The target was a glyoxalase from Bacteroidota, possibly a single domain of the protein.

Target sequence: MRRLEFTSLQVTDLEVSKAFYTEKLGFKVSEMKNPDAVVFSFNKGEASFAIRKPFGSLANKDLGVGVSTWFAIDEKIEELQASLQEKKVNILGEIMDTPFGKALHILDPDGYKLTFLELK

Starting minibinder sequence: GEGLSEEEELARLMVRFLRNELSMAVDYAEENGEPDAKKLRELKDFFEKEASDELKAKLAAEYAKTGDLIAVYKLAKAQ

Co-folded model of the target and the binder:
Amino acid sequence: MRRLEFTSLQVTDLEVSKAFYTEKLGFKVSEMKNPDAVVFSFNKGEASFAIRKPFGSLANKDLGVGVSTWFAIDEKIEELQASLQEKKVNILGEIMDTPFGKALHILDPDGYKLTFLELK
Amino acid sequence: GEGLSEEEELARLMVRFLRNELSMAVDYAEENGEPDAKKLRELKDFFEKEASDELKAKLAAEYAKTGDLIAVYKLAKAQ
Repeated sequence: MRRLEFTSLQVTDLEVSKAFYTEKLGFKVSEMKNPDAVVFSFNKGEASFAIRKPFGSLANKDLGVGVSTWFAIDEKIEELQASLQEKKVNILGEIMDTPFGKALHILDPDGYKLTFLELK
Repeated sequence: GEGLSEEEELARLMVRFLRNELSMAVDYAEENGEPDAKKLRELKDFFEKEASDELKAKLAAEYAKTGDLIAVYKLAKAQ
């Protein structure tokens, strides 16, 4: 058996991104502390997600190309969309119907694409 | 609750975090010829193949506090 354990994004400015993910996207920070990373909290036993200071320069790099990260939500996606619009989050297009449910695509401060999914 | 305590869950998170961080740090250091690449590779192999669960937790707690893989390496060598 294989299980996804951890995914991490290197971000240009850790404090700017921490504020974005917590204050605008509603992620909760875990109790784990580290000076170079912010690890977000999810349900027990689920894969972990983090942002971190880069190991080297991110200049002139296409960040996240070929990677798609989807987060299931427990609220109505229209309510999330309205909240993100009010907070001036960069939303890519409209809410879309997919085989898995309703999806909303956004960009973080570094241009990483994130998708929120209200499951059918 | 019935499962792992909050303390146990945090300790497990710290181990998963260090494992992930070691993987990325080793890859970066080897790709870029960093002077500590050999120490980091040695630490990663020791952590995965030889360290007990108790020692893994100790190393992970050190990394969560310091953010310094060389400090973690030194702690591992002292064991």

All structures and effects on binding were computed, and none has been tested by experiment.

With the starting design as the reference, the first mutant carried Y28R and T66W. Binder Y28, in helix 1, had rested against target F55 and G56, while T66, in helix 3, had only grazed target P35. By the model, this mutant was far less likely to bind. It could not be placed reliably on the target. Loss of an aromatic partner for F55 may have contributed, as may the bulk of tryptophan.

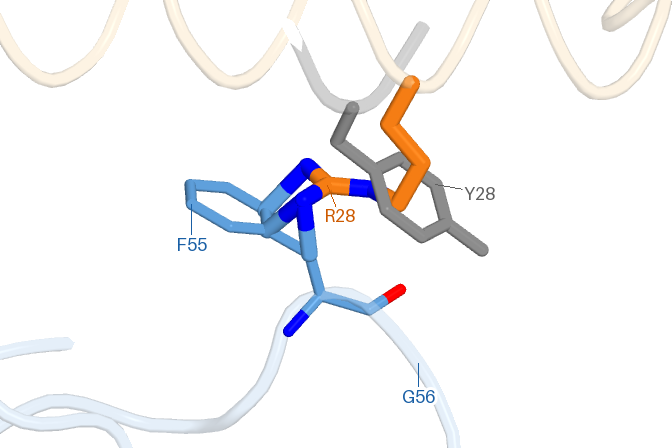
Y28R beside target F55 and G56, with the old side chain gray, the new one orange and target residues blue. Here and below, any dashes link polar atoms that lie close in one sampled model; the text follows the consensus of the predictions, so the two can differ.

E9V and F17A both altered helix 1. E9 had lain against target K44, and F17 had nestled among target F6, M32, N34, A37 and V39. The predicted likelihood of binding fell sharply, and no dependable complex emerged. Alanine would leave most of this largely hydrophobic pocket empty, a plausible cause, although E9V was not tested separately.

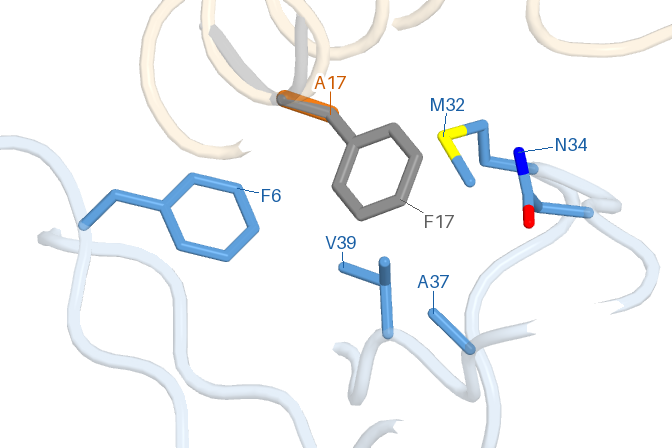
F17A, overlaid on the reference pose, with target F6, M32, N34, A37 and V39.

The next mutant combined A25R, Y28F and Y63F. A25 and Y28 had both contacted target F55, Y28 also reached G56, and the backbone of Y63, in helix 3, had hydrogen-bonded to target N34. The model judged it less likely to bind. All these contacts persisted, so they did not explain the decline.

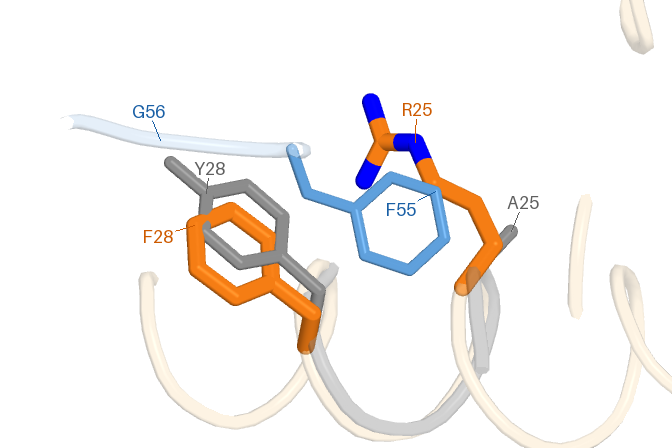
Y28F and A25R with target F55 and G56.

L13H, F17I and A64K were made together. L13, in helix 1, had leaned on target M32 and V39 beside the F17 pocket, and A64, in helix 3, had lightly touched the target loop from M32 to P35. Binding became much less likely in the model, which left the pose unresolved. A polar histidine and a smaller, branched isoleucine may have fitted the hydrophobic patch poorly.

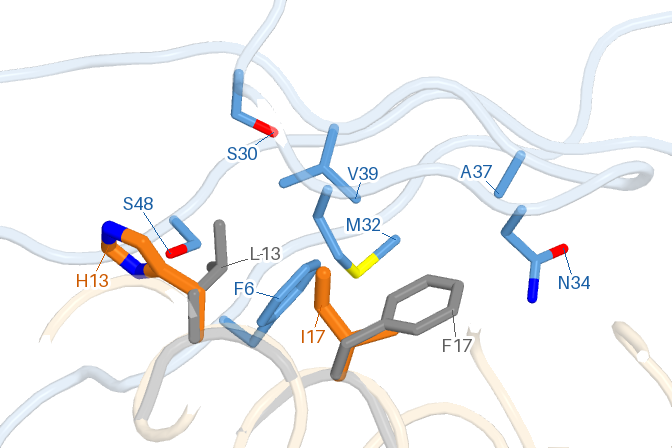
F17I and L13H, overlaid on the reference pose, with target F6, S30, M32, N34, A37, V39 and S48.

M24Q was paired with Y63F. M24, in helix 1, had contacted target S8 and F55, and Y63 had made the backbone bond to target N34. This mutant was predicted to be far less likely to bind and had no reliable placement. Y63F had been compatible with a defined pose earlier, which cast some suspicion on M24Q or the combination, but the contacts offered no clear mechanism.

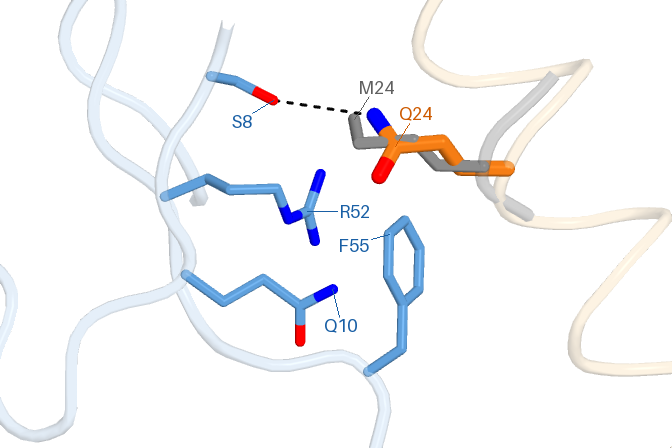
M24Q with target S8, Q10, R52 and F55.

L13Q and M24Y replaced the leucine against target M32 and V39 and the methionine against target S8 and F55. The result, by the model, was a design less likely to bind. Q13 kept M32 but lost V39, and Y24 kept F55 but lost S8. Binder L4 and E9 gained hydrogen bonds to target K44 and G45, and binder E6 no longer sat near the like-charged target E31, although binder R12 now approached target R3. The added bonds apparently did not make up for poorer hydrophobic packing.

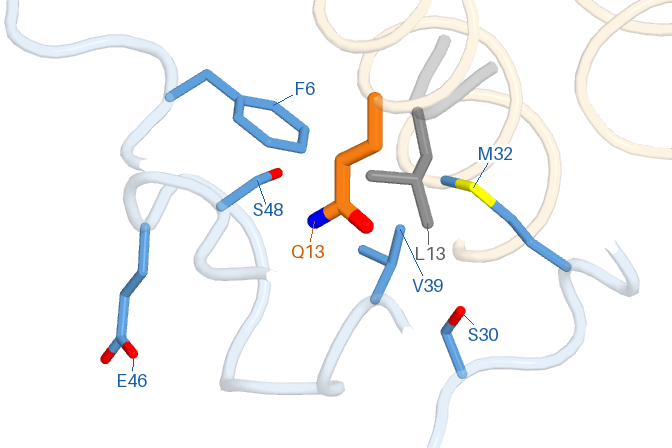
L13Q with target F6, S30, M32, V39, E46 and S48.

Another mutant joined L4T to L13F. L4, in the loop before helix 1, had only brushed target K44, whereas L13 had sat on target M32 and V39. Its modelled chance of binding was much lower, and its position on the target was uncertain. Phenylalanine preserved hydrophobicity, so any harm at position 13 probably came from size or shape.

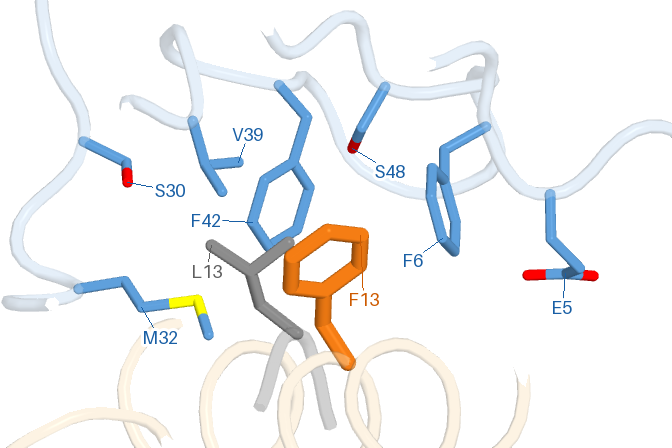
L13F with target E5, F6, S30, M32, V39, F42 and S48.

L13N and Y63W changed the residue facing target M32 and V39 and the one whose backbone bonded to target N34. The model rated the mutant far less likely to bind and settled on no pose. Asparagine resembles leucine in outline but offers a polar amide to nonpolar neighbors. The larger indole at position 63 could also have disturbed helix 3.

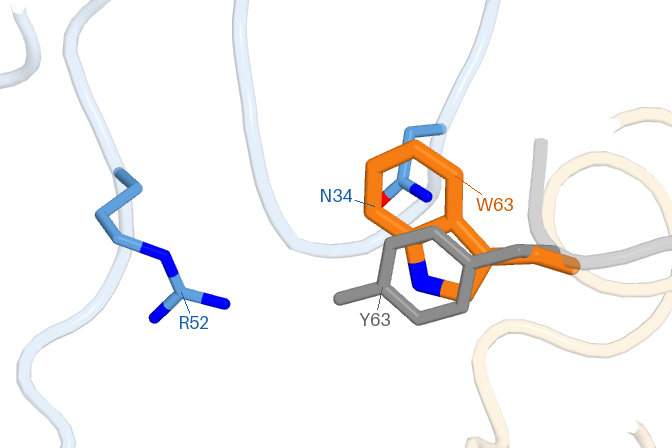
Y63W, overlaid on the reference pose, with target N34 and R52.

E9Y and A64L were introduced where E9 had met target K44 and A64 had skirted target M32 to P35. A large drop in the predicted likelihood of binding followed, with no trustworthy complex. Leucine may have crowded the target loop, and tyrosine removed a negative charge near the lysine.

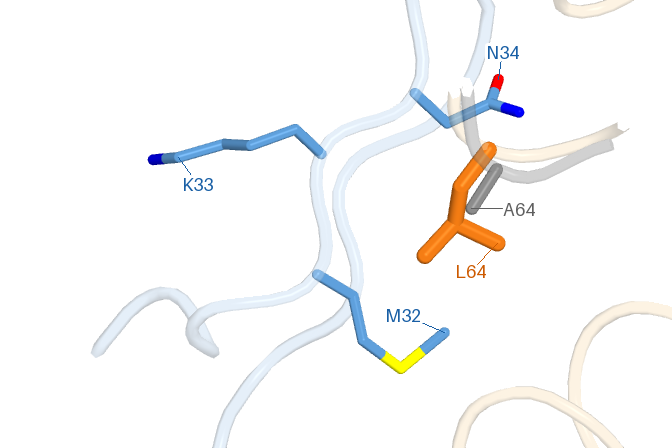
A64L with target M32, K33 and N34.

L13W and A64I enlarged two binder residues near target M32, the first of which had also touched V39. This design was much less likely to bind, according to the model, and could not be docked with any certainty. Both side chains were hydrophobic, which suggested that extra nonpolar bulk was no substitute for fit around M32.

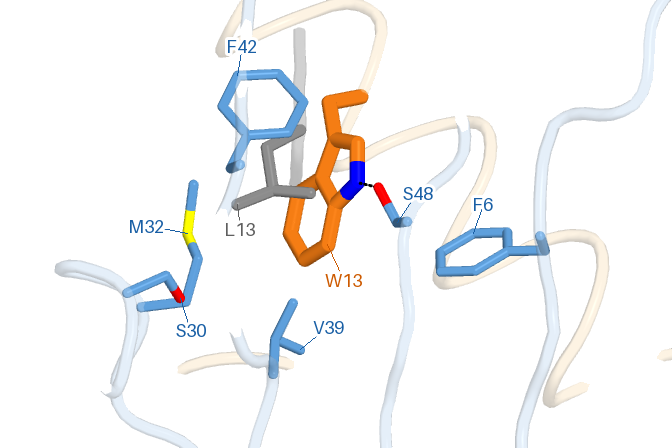
L13W with target F6, S30, M32, V39, F42 and S48.

L13Y, Y28T and A64Y affected, respectively, the contacts with target M32 and V39, those with F55 and G56, and the light touch on the M32 to P35 loop. Predicted binding was far less likely than for the reference. No reliable pose was available to interpret, but crowding near M32 and loss of the ring beside F55 were both plausible causes.

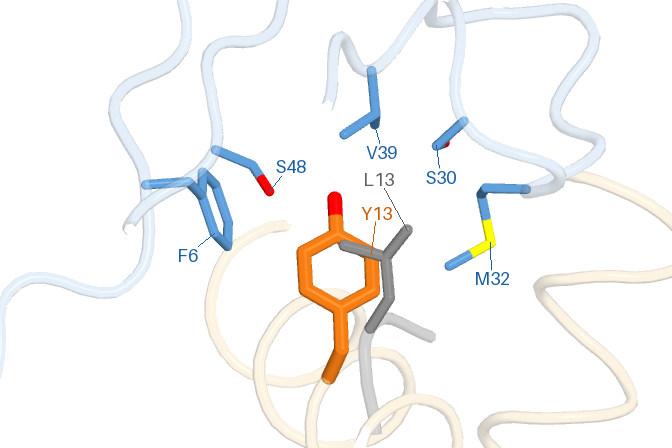
L13Y with target F6, S30, M32, V39 and S48.

R16K and N20H lay a turn apart on helix 1. R16 had formed a salt bridge with target E5 and a hydrogen bond to S48, and N20 had contacted target F6. By the model, the mutant was more likely to bind, and it became the reference. K16 gave up the salt bridge but stayed against E5, kept the S48 bond and added contact with F6. H20 extended along target F6, T7 and S8 and hydrogen-bonded to S8, which binder M24 no longer touched. An imidazole can both cover a strand surface and bond to a serine, a likely advantage, though neither change was tested alone.

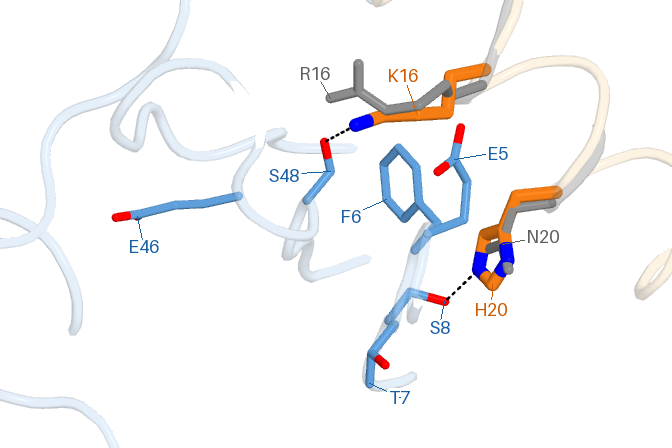
R16K and N20H with target E5, F6, T7, S8, E46 and S48.

E50D, K65R and A71K came next. E50, in helix 2, and A71, in helix 4, had made no persistent target contact, and K65, in helix 3, had just reached target K33 and P35. The model found the mutant about as likely to bind as the reference, which was retained. The new residues were similarly remote from the target, consistent with their having little influence on the interface.

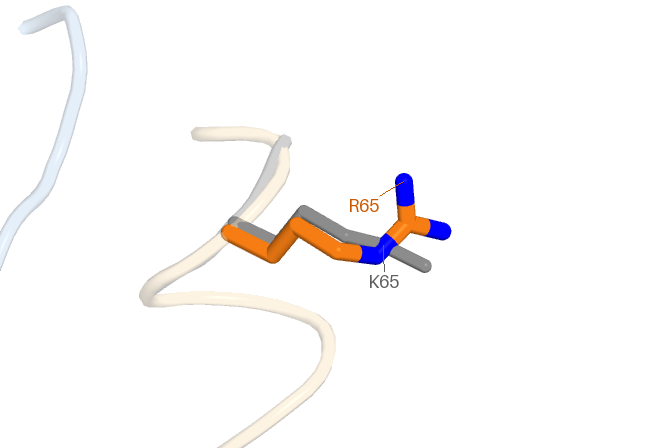
K65R, with no target residue near enough to be drawn.

L13V was combined with A64Q. In this reference, L13 had contacted target M32 and V39, and A64 had rested on M32. The changes made binding less likely in the model. V13 only skimmed target F6, V39 and S48, while Q64 contacted target M32 and K33. Binder L4 and E9 again gained hydrogen bonds to target K44 and G45, and binder R12 formed a salt bridge with target E5. Valine was probably too short to replace leucine, and these peripheral gains did not appear to compensate.

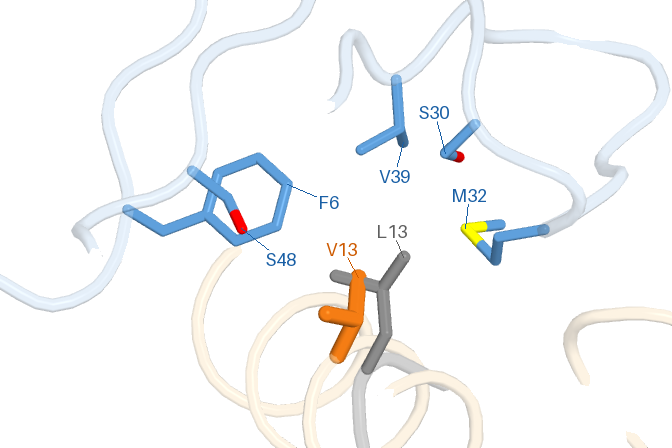
L13V with target F6, S30, M32, V39 and S48.

A further mutant carried L10R, E21L and G67N. In helix 1, L10 had lain against target E31 and M32, and E21 had formed a salt bridge with target R52. G67, in the loop after helix 3, had lightly touched target N34, P35 and D36. The computed likelihood of binding dropped steeply, and the pose became uncertain. Placing a charge beside M32 and removing the partner of R52 could each have been costly.

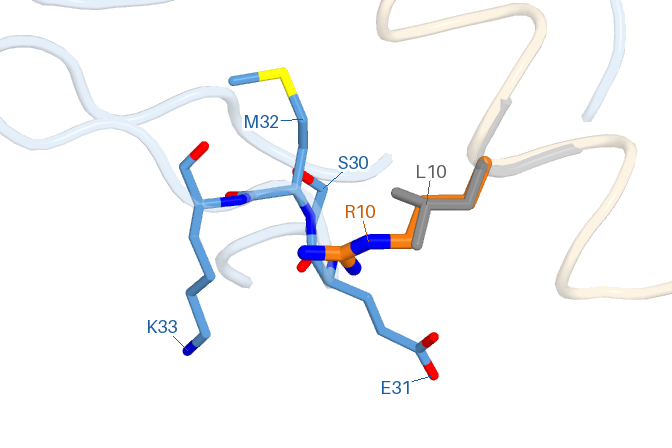
L10R, overlaid on the reference pose, with target S30, E31, M32 and K33.

E2D was tested with F17A and Y28R. E2, near the binder's N terminus, had scarcely reached target K44, F17 had filled the pocket around target F6, M32 and V39, and Y28 had covered target F55 and G56. The mutant was far less likely to bind, by the model, and lacked a dependable pose. Removing both aromatic rings seemed a more probable cause than shortening a peripheral acid.

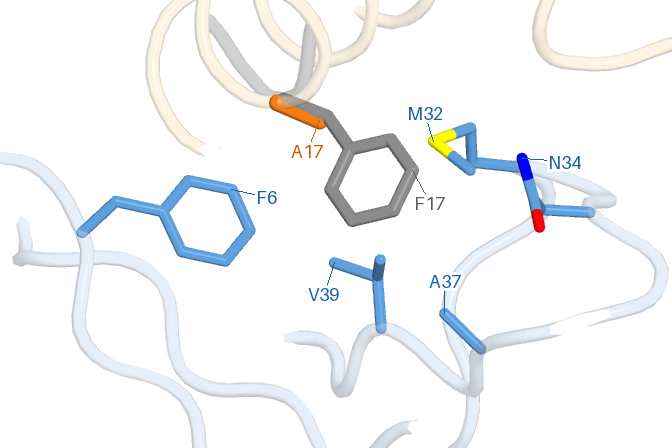
F17A, overlaid on the reference pose, with target F6, M32, N34, A37 and V39.

M24E, K65R and G67S were applied together. M24 had contacted target F55, while K65 had grazed target K33 and P35, and G67 had grazed N34, P35 and D36. The model judged this mutant more likely to bind, and it replaced the reference. E24 still met F55, and R65 remained marginal. S67 hydrogen-bonded to target N34 and settled against P35 and D36, and the backbone of binder A64 gained a bond to N34. A small hydroxyl side chain securing this loop was the most apparent explanation, particularly as K65R had appeared in a neutral mutant, but a contribution from M24E could not be excluded.

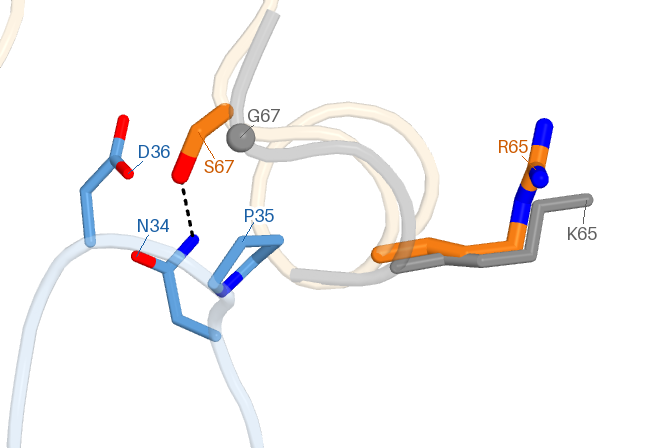
G67S and K65R with target N34, P35 and D36.

H20I, Y28V and T66L each introduced an aliphatic side chain. H20 had lain along target F6 to S8 and bonded to S8, Y28 had contacted target F55 and G56, and T66 had been at the edge of target P35. Modelled binding became much less likely, with no reliable placement. Isoleucine could not supply the side-chain bond to S8, and valine would cover less of F55, so either may have mattered.

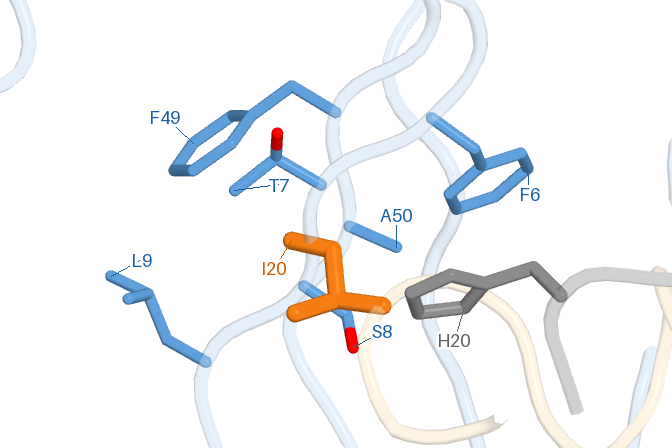
H20I, overlaid on the reference pose, with target F6, T7, S8, L9, F49 and A50.

E6R and K16M altered two charged residues in helix 1. E6 had sat near the like-charged target E31. K16 had contacted target E5 and F6 and, in this reference, had hydrogen-bonded to target S48 and the backbone of E5 and E46. The mutant was predicted to be less likely to bind. R6 formed a salt bridge with E31, whereas M16 kept the contact with E5 and F6 but lost the hydrogen bonds. Loss of the lysine amino group probably outweighed the improved charge pairing.

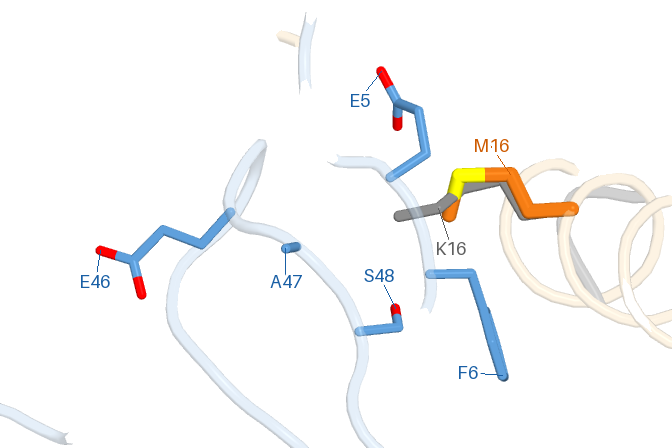
K16M with target E5, F6, E46, A47 and S48.

The best design was therefore the reference carrying R16K, N20H, M24E, K65R and G67S. By the model, it was far more likely to bind than the starting design, and its interface was predicted with confidence.

Final minibinder sequence: GEGLSEEEELARLMVKFLRHELSEAVDYAEENGEPDAKKLRELKDFFEKEASDELKAKLAAEYARTSDLIAVYKLAKAQ

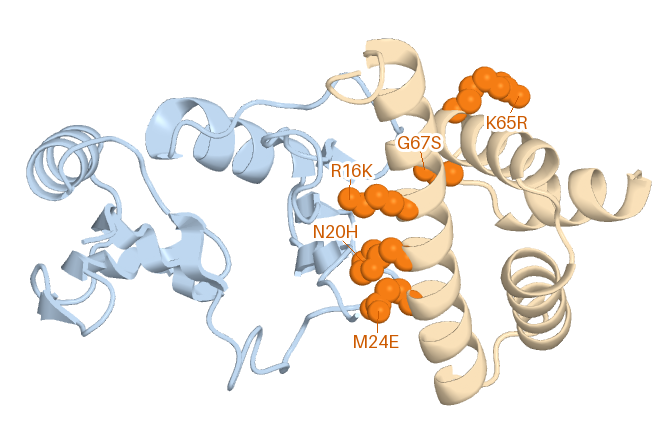
The final complex, with the target pale blue, the binder pale orange and side chains that differ from the start shown as orange spheres.

Although every mutant carried several changes, the predictions together favored a closely fitted hydrophobic center on helix 1. Binder L10, L13, M14 and F17 gathered around target M32, with L13 and F17 also meeting V39 and F17 reaching F6. Every mutant that replaced L13 or F17 fared worse, whether the replacement at 13 was smaller, polar or aromatic. Farther along the helix, the favored designs kept the Y28 ring against target F55 and G56, with A25 and E24 also touching F55.

Around this center, the predictions favored well-placed polar groups: lysine at binder position 16 for target S48 and the nearby backbone, histidine at 20 for target S8, and serine at 67 for target N34, which also bonded to the backbone of binder Y63 and A64. Binder R19 and E21 supplied salt bridges to target E5 and R52. The results argued against enlarging A64, removing the aromatic rings at 17 and 28, or giving up central packing and hydrogen bonds in exchange for new contacts at the rim.